# Mutating a minibinder against the UPF0102 protein BIU90_06635

A lone arginine stands out in a largely nonpolar site on BIU90_06635, a UPF0102 protein from Actinomycetes. It projects from a helix which, with a neighbouring strand and loop residues, forms the surface addressed here by a 67-residue minibinder.

Target sequence: MGRAEIGQRGEDIATAWLERHGFTVIDRNWRCARGEVDIVARTAEAIVFVEVKTRTGTSAGHPLEAITRSKLRRLRHLVPAWFTAHPEHGAALIRIDAVAVHLVGSRTVVEHVAAVA

Starting binder: MKIKKDDVELTIEIDRDENGKLFAMIFLEDDNNEKILFIHTDEALEKAEKILREFLKNPRKAFELMR

Computed backbone of the complex, before any changes:
């Protein structure tokens, strides 16, 4: 399985996980001139911008929070563009979350960190 | 604009989108809580002003306006 296929599988798993845990996924792989947002979801209280990281094997890496903070600062600059493209959402609380999907053999483990940024 | 009072921090960012329409992004946080409000309606400046005024009177009560 190539890197792109692994990433797509991870995003599919994250989407299903989020929907089982009280989120409604409203956009995926949204792109604009300044970048990309993996998943946009909503809860009863907020619109949540989600970064998905897919990991394979047992390799140690930076903590999910540390890795996603640098990317999530960039995501804050994309939030206005997303709302411009989706004017039906006029005003909202927002949140930036991270999801790690760990593919270890046939096992899948999902780690979710709310309000990372 | 960033202001800290009574261990609460308020950040207000006001800018224009690519179509020239104003938006406000308002961050309110203390040691235990963070809310981020994004406003892209005609009331963006009015709402930002209300939150700032409440923050200056009672910072923690400003969280109630973050909706």
């Amino acid at each position: 399985m190539g890197r792109a296929e692994i990433g797509q599988r991870g995003e599919d798993i994250a989407t299903a996980w989020l929907e089982r845990h009280g989120f409604t996924v409203i956009d995926r792989n949204w792109r604009c001139a300044r970048g990309e947002v993996d998943i946009v979801a909503r809860t009863a209280e907020a619109i949540v911008f989600v970064e998905v990281k897919t990991r394979t094997g047992t390799s140690a890496g930076h903590p999910l929070e540390a890795i996603t903070r640098s990317k999530l600062r960039r995501l804050r600059h994309l939030v206005p563009a997303w709302f411009t493209a989706h004017p039906e959402h006029g005003a909202a609380l927002i949140r930036i979350d991270a999801v790690a999907v760990h593919l270890v053999g046939s096992r899948t483990v999902v780690e979710h960190v709310a309000a990372v940024a | 604009m960033k202001i800290k009072k009574d261990d609460v921090e308020l950040t207000i960012e006001i800018d224009r989108d690519e179509n020239g329409k104003l938006f406000a992004m308002i961050f309110l946080e203390d040691d235990n809580n963070e809310k981020i409000l994004f406003i892209h309606t005609d009331e963006a400046l009015e709402k930002a002003e209300k939150i700032l005024r409440e923050f200056l009177k009672n910072p923690r009560k400003a969280f109630e306006l973050m909706r």

All structures, and all verdicts on whether binding rose, fell or held, came from computation rather than measurement.

In the starting model, the binder's fourth strand lay along the target's strand, with backbone hydrogen bonds from Ile36 to Ile94 and from Phe38 to Ala92. Its third strand faced the target's helix. Below, residues numbered above 67 are the target's, and the rest are the binder's unless stated otherwise. Each mutant was built on the current lead and replaced it only if predicted to be better.

## 1. E34D and L37D

The E34D/L37D mutant was predicted to bind far less tightly than the starting design. On the fourth strand, Glu34 had grazed the target's Ala117, while Leu37 had rested against Ala92 and Leu93. The mutant could not be placed reliably on the target. A charge facing that nonpolar patch is a plausible cause, though the mutations were not separated.

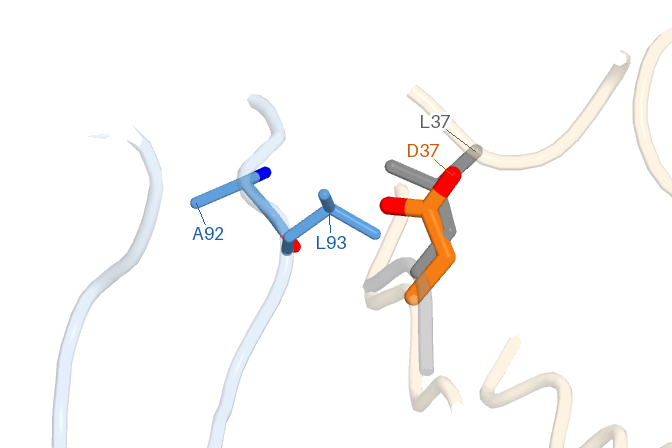
L37D beside the target's Ala92 and Leu93, with the old side chain gray, the new one orange and target residues blue. Throughout, dashed lines are the polar contacts of just the one model drawn; the description keeps to bonds found in a majority of the models.

## 2. M66L

After M66L, the binder was expected to bind much as before. Met66, near the C terminus, had only brushed the target's Leu93. Leucine made firmer contact, but Lys35 lost its own contact with Leu93, so the changes may have cancelled.

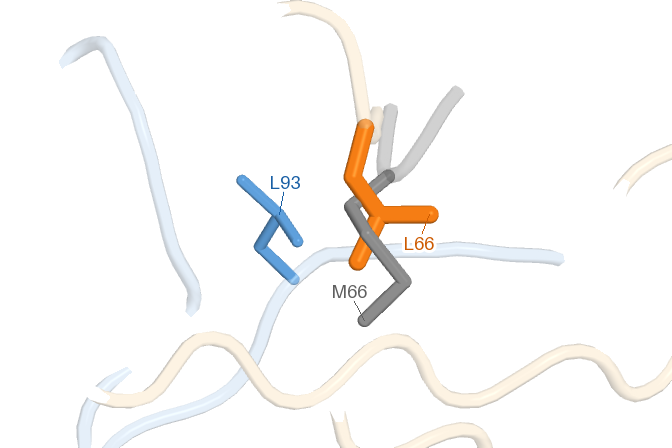
M66L near the target's Leu93.

## 3. I36L and H40N

The predicted effect of I36L with H40N was neutral. Leu36 kept the backbone bond and side-chain contact with Ile94. In the loop after the fourth strand, Asn40 kept histidine's backbone bond to Gly90 but no longer leaned on Thr84. Elsewhere, Met25 reached Pro80 and Phe38 reached Ile94, while Phe27 left Arg76.

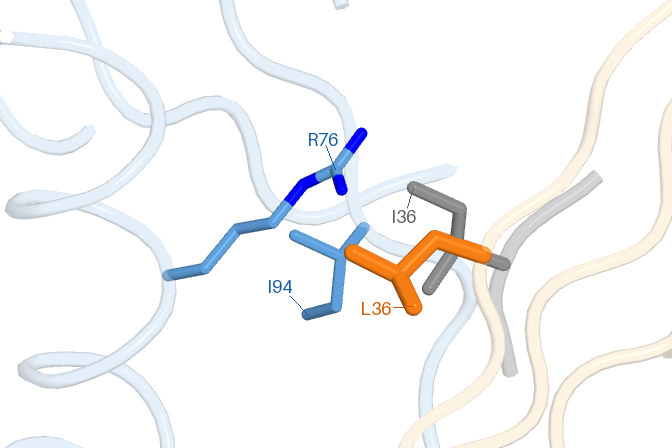
I36L with the target's Arg76 and Ile94.

## 4. M66P

The M66P mutant was predicted to bind far less tightly than the current lead. Proline had no lasting contact with the target, but losing methionine's faint touch on Leu93 hardly explains so large a drop. Proline restricts the backbone and lacks an amide hydrogen, so it may have disturbed the end of the binder.

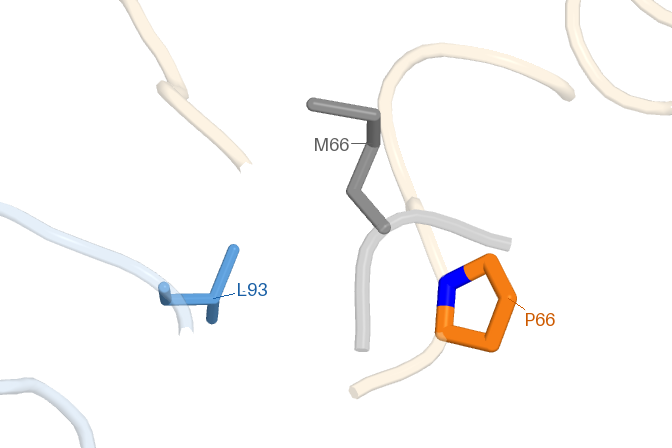
M66P near the target's Leu93.

## 5. L37V and F38D

After L37V and F38D, modelled binding was much looser. Leu37 had covered Ala92 and Leu93, and Phe38 had sat against Val79, Pro80 and Phe83 on the target's helix. No dependable binding arrangement emerged. Shortening one hydrophobic side chain and charging its neighbour probably undermined the centre of the interface.

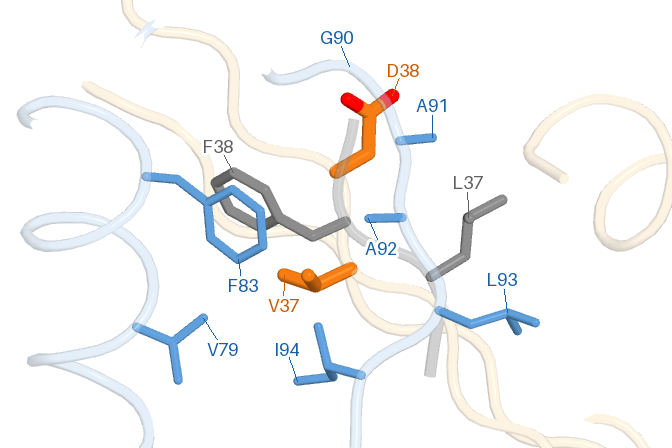
L37V and F38D with target residues including Val79, Phe83, Ala92 and Leu93.

## 6. I39K

The computed effect of I39K was a large reduction in binding. Lysine still met Ala91, as isoleucine had, and Met25 gained Pro80. However, His40 and Thr41 lost their packing against Thr84 and Gly90, and Phe27 left Arg76. A flexible, charged residue at the strand's end may have unsettled the following loop.

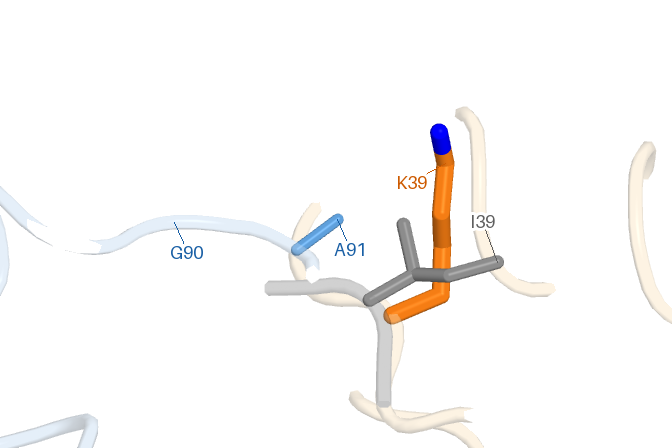
I39K beside the target's Gly90 and Ala91.

## 7. H40Y

The H40Y mutant was predicted to bind less tightly than the current lead. Tyrosine preserved the backbone bond to Gly90 and the contact with Thr84, and also spread across Pro87 and Gly90, while Met25 reached Pro80. The added contacts do not explain the decline; perhaps the larger ring crowded this corner.

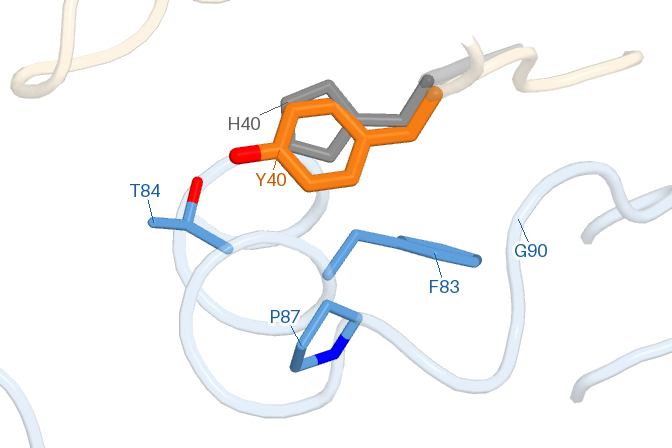
H40Y among the target's Phe83, Thr84, Pro87 and Gly90.

## 8. H40N

After H40N alone, the binder was predicted to bind more tightly, and this mutant became the current lead. Asparagine held the backbone bond to Gly90 while giving up Thr84. Met25 gained Pro80, but it had done so in poorer mutants too. A compact polar residue may simply suit this loop better than a ring. The neutral result of mutant 3 suggests that I36L had offset the benefit.

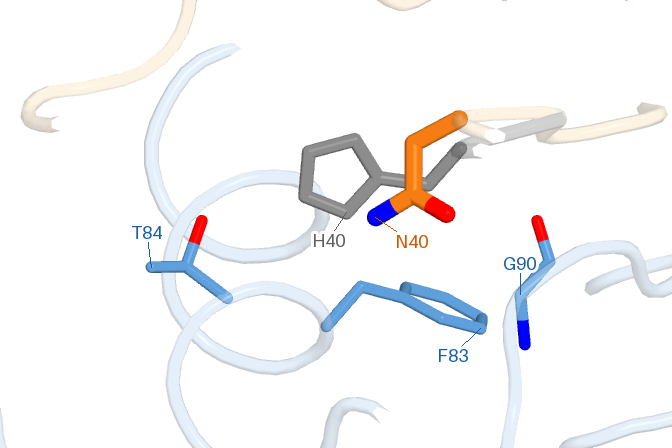
H40N beside the target's Phe83, Thr84 and Gly90.

## 9. M25Y and E34D

The predicted effect of M25Y with E34D was a reduction in binding. On the third strand, Tyr25 retained methionine's contacts with Val79 and Pro80, reached Ile94 and formed a hydrogen bond to the backbone of Arg76. The shorter Asp34 lost glutamate's light contact with Ala115, Val116 and Ala117. Either that loss or tyrosine's bulk could have been responsible.

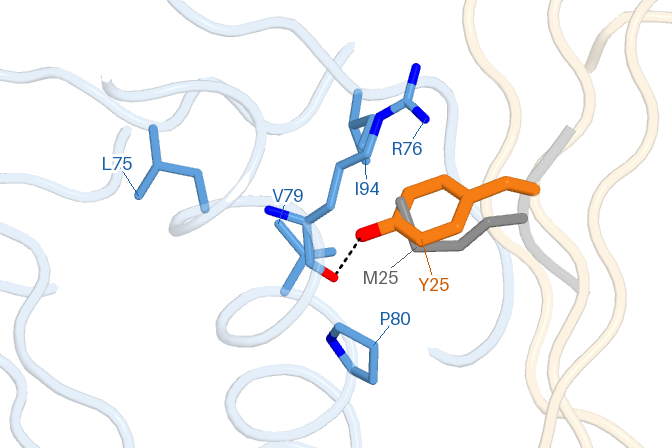
M25Y with the target's Leu75, Arg76, Val79, Pro80 and Ile94.

## 10. F23L

The F23L mutant was predicted to bind far less tightly than the current lead. Phe23, on the third strand, had lain against Pro80, which leucine scarcely reached. A salt bridge from Glu13 to Arg76 also disappeared. Aromatic faces stack well against proline rings, and leucine probably could not replace that interaction.

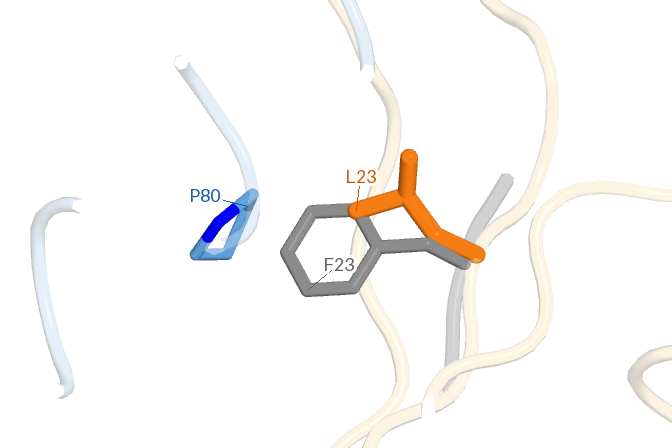
F23L beside the target's Pro80.

## 11. E34K and E49R

After E34K and E49R, tighter binding was predicted, and both mutations entered the current lead. Where glutamate had skimmed the target's last residues, Lys34 settled against Ala117 and hydrogen-bonded to its backbone, despite lying near the like charge of Arg76. Position 49, in the binder's helix, had no persistent target contact before or after. Lysine offers the more visible explanation, but Arg49 could have contributed through overall charge or helix stability.

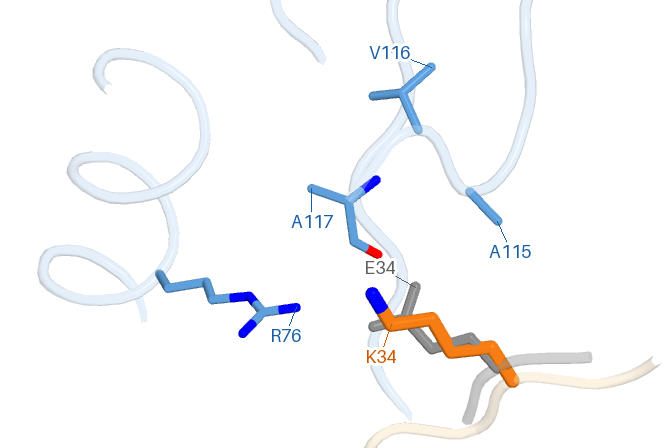
E34K with the target's Arg76, Ala115, Val116 and Ala117.

## 12. L37I

The modelled effect of L37I was a reduction in binding. Isoleucine kept Leu93 but lost Ala92, although Met25 picked up Val79. The two side chains are isomers, so shape probably mattered: branching next to the backbone seems to cover this stretch of target strand less well.

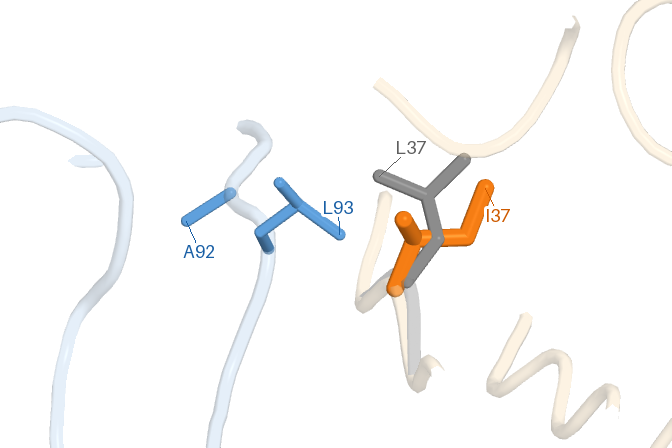
L37I against the target's Ala92 and Leu93.

## 13. I36S and F38V

The I36S/F38V mutant was predicted to bind far less tightly than the current lead. Both backbone bonds survived, and Ser36 still touched Ile94. Val38 kept Phe83 but exchanged Pro80 for Ile94, while Met25 reached Val79 and Asn40 engaged Phe83. Strand pairing apparently could not compensate for the combined loss of hydrophobic bulk.

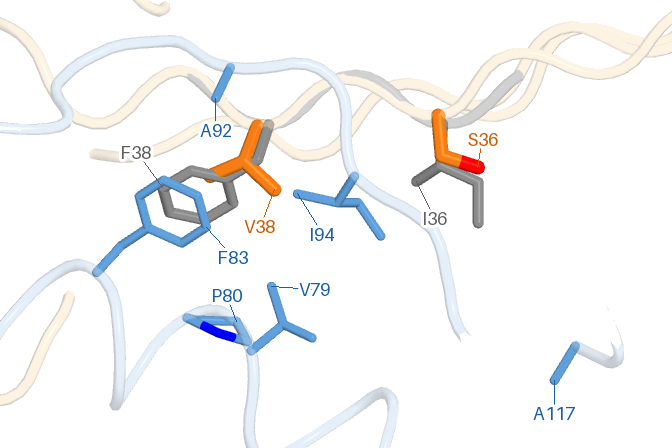
I36S and F38V with target residues including Pro80, Phe83, Ala92 and Ile94.

## 14. L37Y and I39A

After L37Y and I39A, the binder was expected to bind much more loosely. Tyr37 extended leucine's footprint to Ala91, whereas Ala39 lost Ala91 and only grazed Gly90. Ala44 and Phe38 gained contacts, and Met66 replaced Lys35 at Leu93. An oversized residue at 37, a gap at 39, or both may have spoiled the fit.

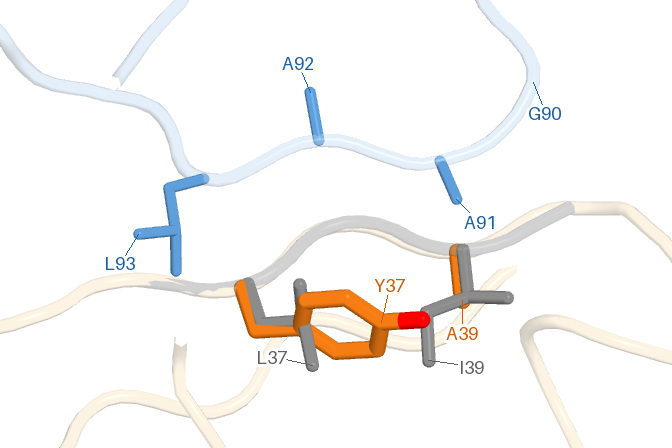
L37Y and I39A along the target's Gly90, Ala91, Ala92 and Leu93.

## 15. F27D and K34Y

The computed effect of F27D with K34Y was neutral. On the third strand, Asp27 replaced phenylalanine's packing against Arg76 with a salt bridge. Tyr34 stayed against Ala117, shedding both lysine's hydrogen bond and its charge near Arg76. Met25 and Phe38 added contacts with the target's helix. Gains and losses may have balanced, and the current lead was kept.

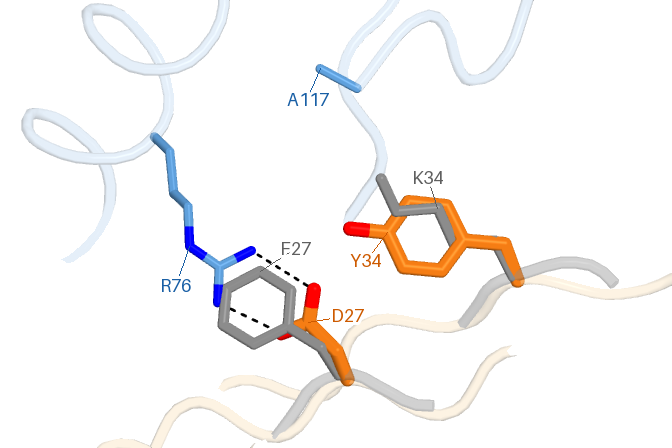
F27D and K34Y with the target's Arg76 and Ala117.

## 16. F38M

The F38M mutant was predicted to bind about as tightly as the current lead. Methionine kept the backbone bond to Ala92 and the contacts with Pro80 and Phe83, and added Val79. Met25 also reached Val79, and Asn40 engaged Phe83. A long nonpolar side chain therefore seemed sufficient here, even without a ring.

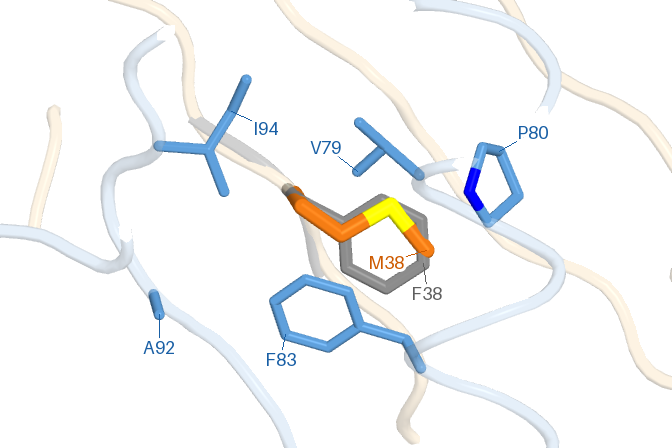
F38M among the target's Val79, Pro80, Phe83, Ala92 and Ile94.

## 17. D17N and K34M

After D17N and K34M, modelled binding was looser. On the second strand, Asn17 kept aspartate's hydrogen bond to Thr84 but no longer nestled against it. Met34 touched Ala117 without lysine's hydrogen bond, and Phe38 gained Ile94. Mutant 15 had lost the same bond without a net penalty, so that loss alone may not explain the result.

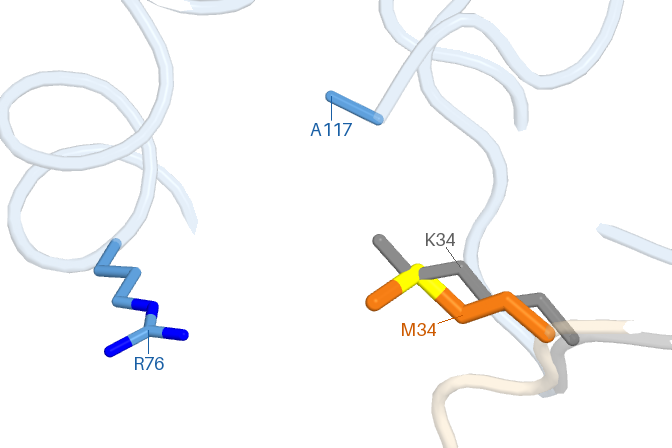
K34M with the target's Arg76 and Ala117.

## 18. F23W

The predicted effect of F23W was neutral. Tryptophan lay against Pro80 as phenylalanine had, while Met25 reached Arg76 and Val79, and Phe38 reached Val79. Together with F23L, this suggested that an aromatic face mattered here and that a larger one added little.

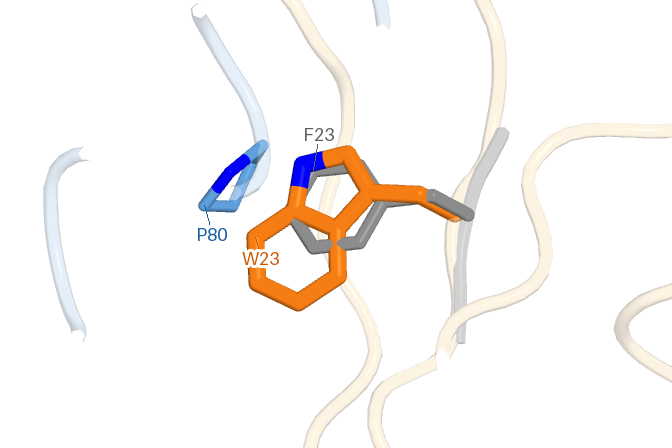
F23W against the target's Pro80.

## 19. F27L

The F27L mutant was predicted to bind about as tightly as the current lead. Leucine only brushed Arg76, where phenylalanine had made full contact. Met25 and Phe38 gained Val79, and the binder's Glu18 formed a salt bridge with the target's Arg34. Either these compensated or the ring had contributed little.

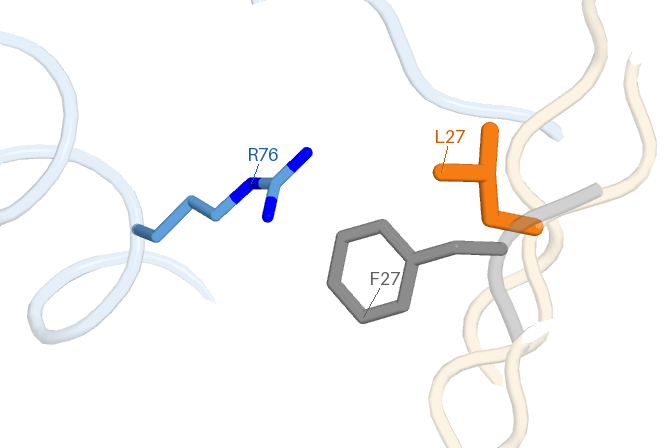
F27L beside the target's Arg76.

## The final design and what the target favors

The best design carried H40N, E34K and E49R. Its interface was modelled with confidence, and it was predicted to bind more tightly than the starting binder.

Final binder: MKIKKDDVELTIEIDRDENGKLFAMIFLEDDNNKKILFINTDEALEKARKILREFLKNPRKAFELMR

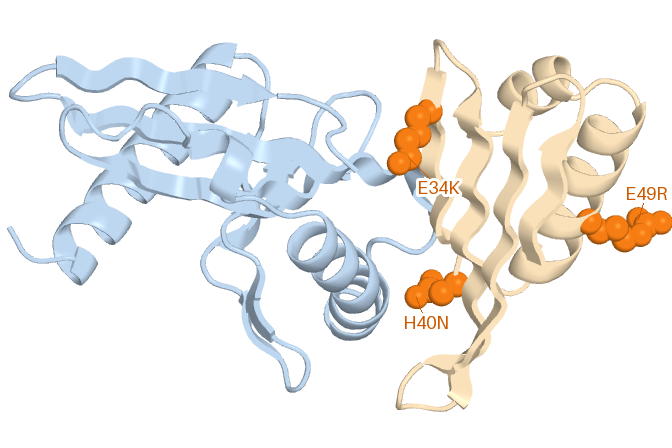
The whole final complex, with the target pale blue, the binder pale orange and the side chains that differ from the start as orange spheres.

The predictions favored a binder that pairs its backbone with the target's Ile94, Ala92 and Gly90 and backs this with well-fitted nonpolar side chains. That meant isoleucine at 36, leucine at 37 over Ala92 and Leu93, phenylalanine or methionine at 38 against Pro80 and Phe83, and isoleucine at 39 over Ala91. Position 23 needed an aromatic ring facing Pro80.

At the edges, they favored compact asparagine at 40, lysine at 34 together with arginine at 49, and keeping Asp17 beside Thr84. Position 27, facing the prominent Arg76, was comparatively tolerant. They argued against charging or shrinking the residues from 36 to 39, though much of that evidence came from paired mutations, and against isoleucine at 37, leucine at 23, tyrosine at 40 and proline at 66.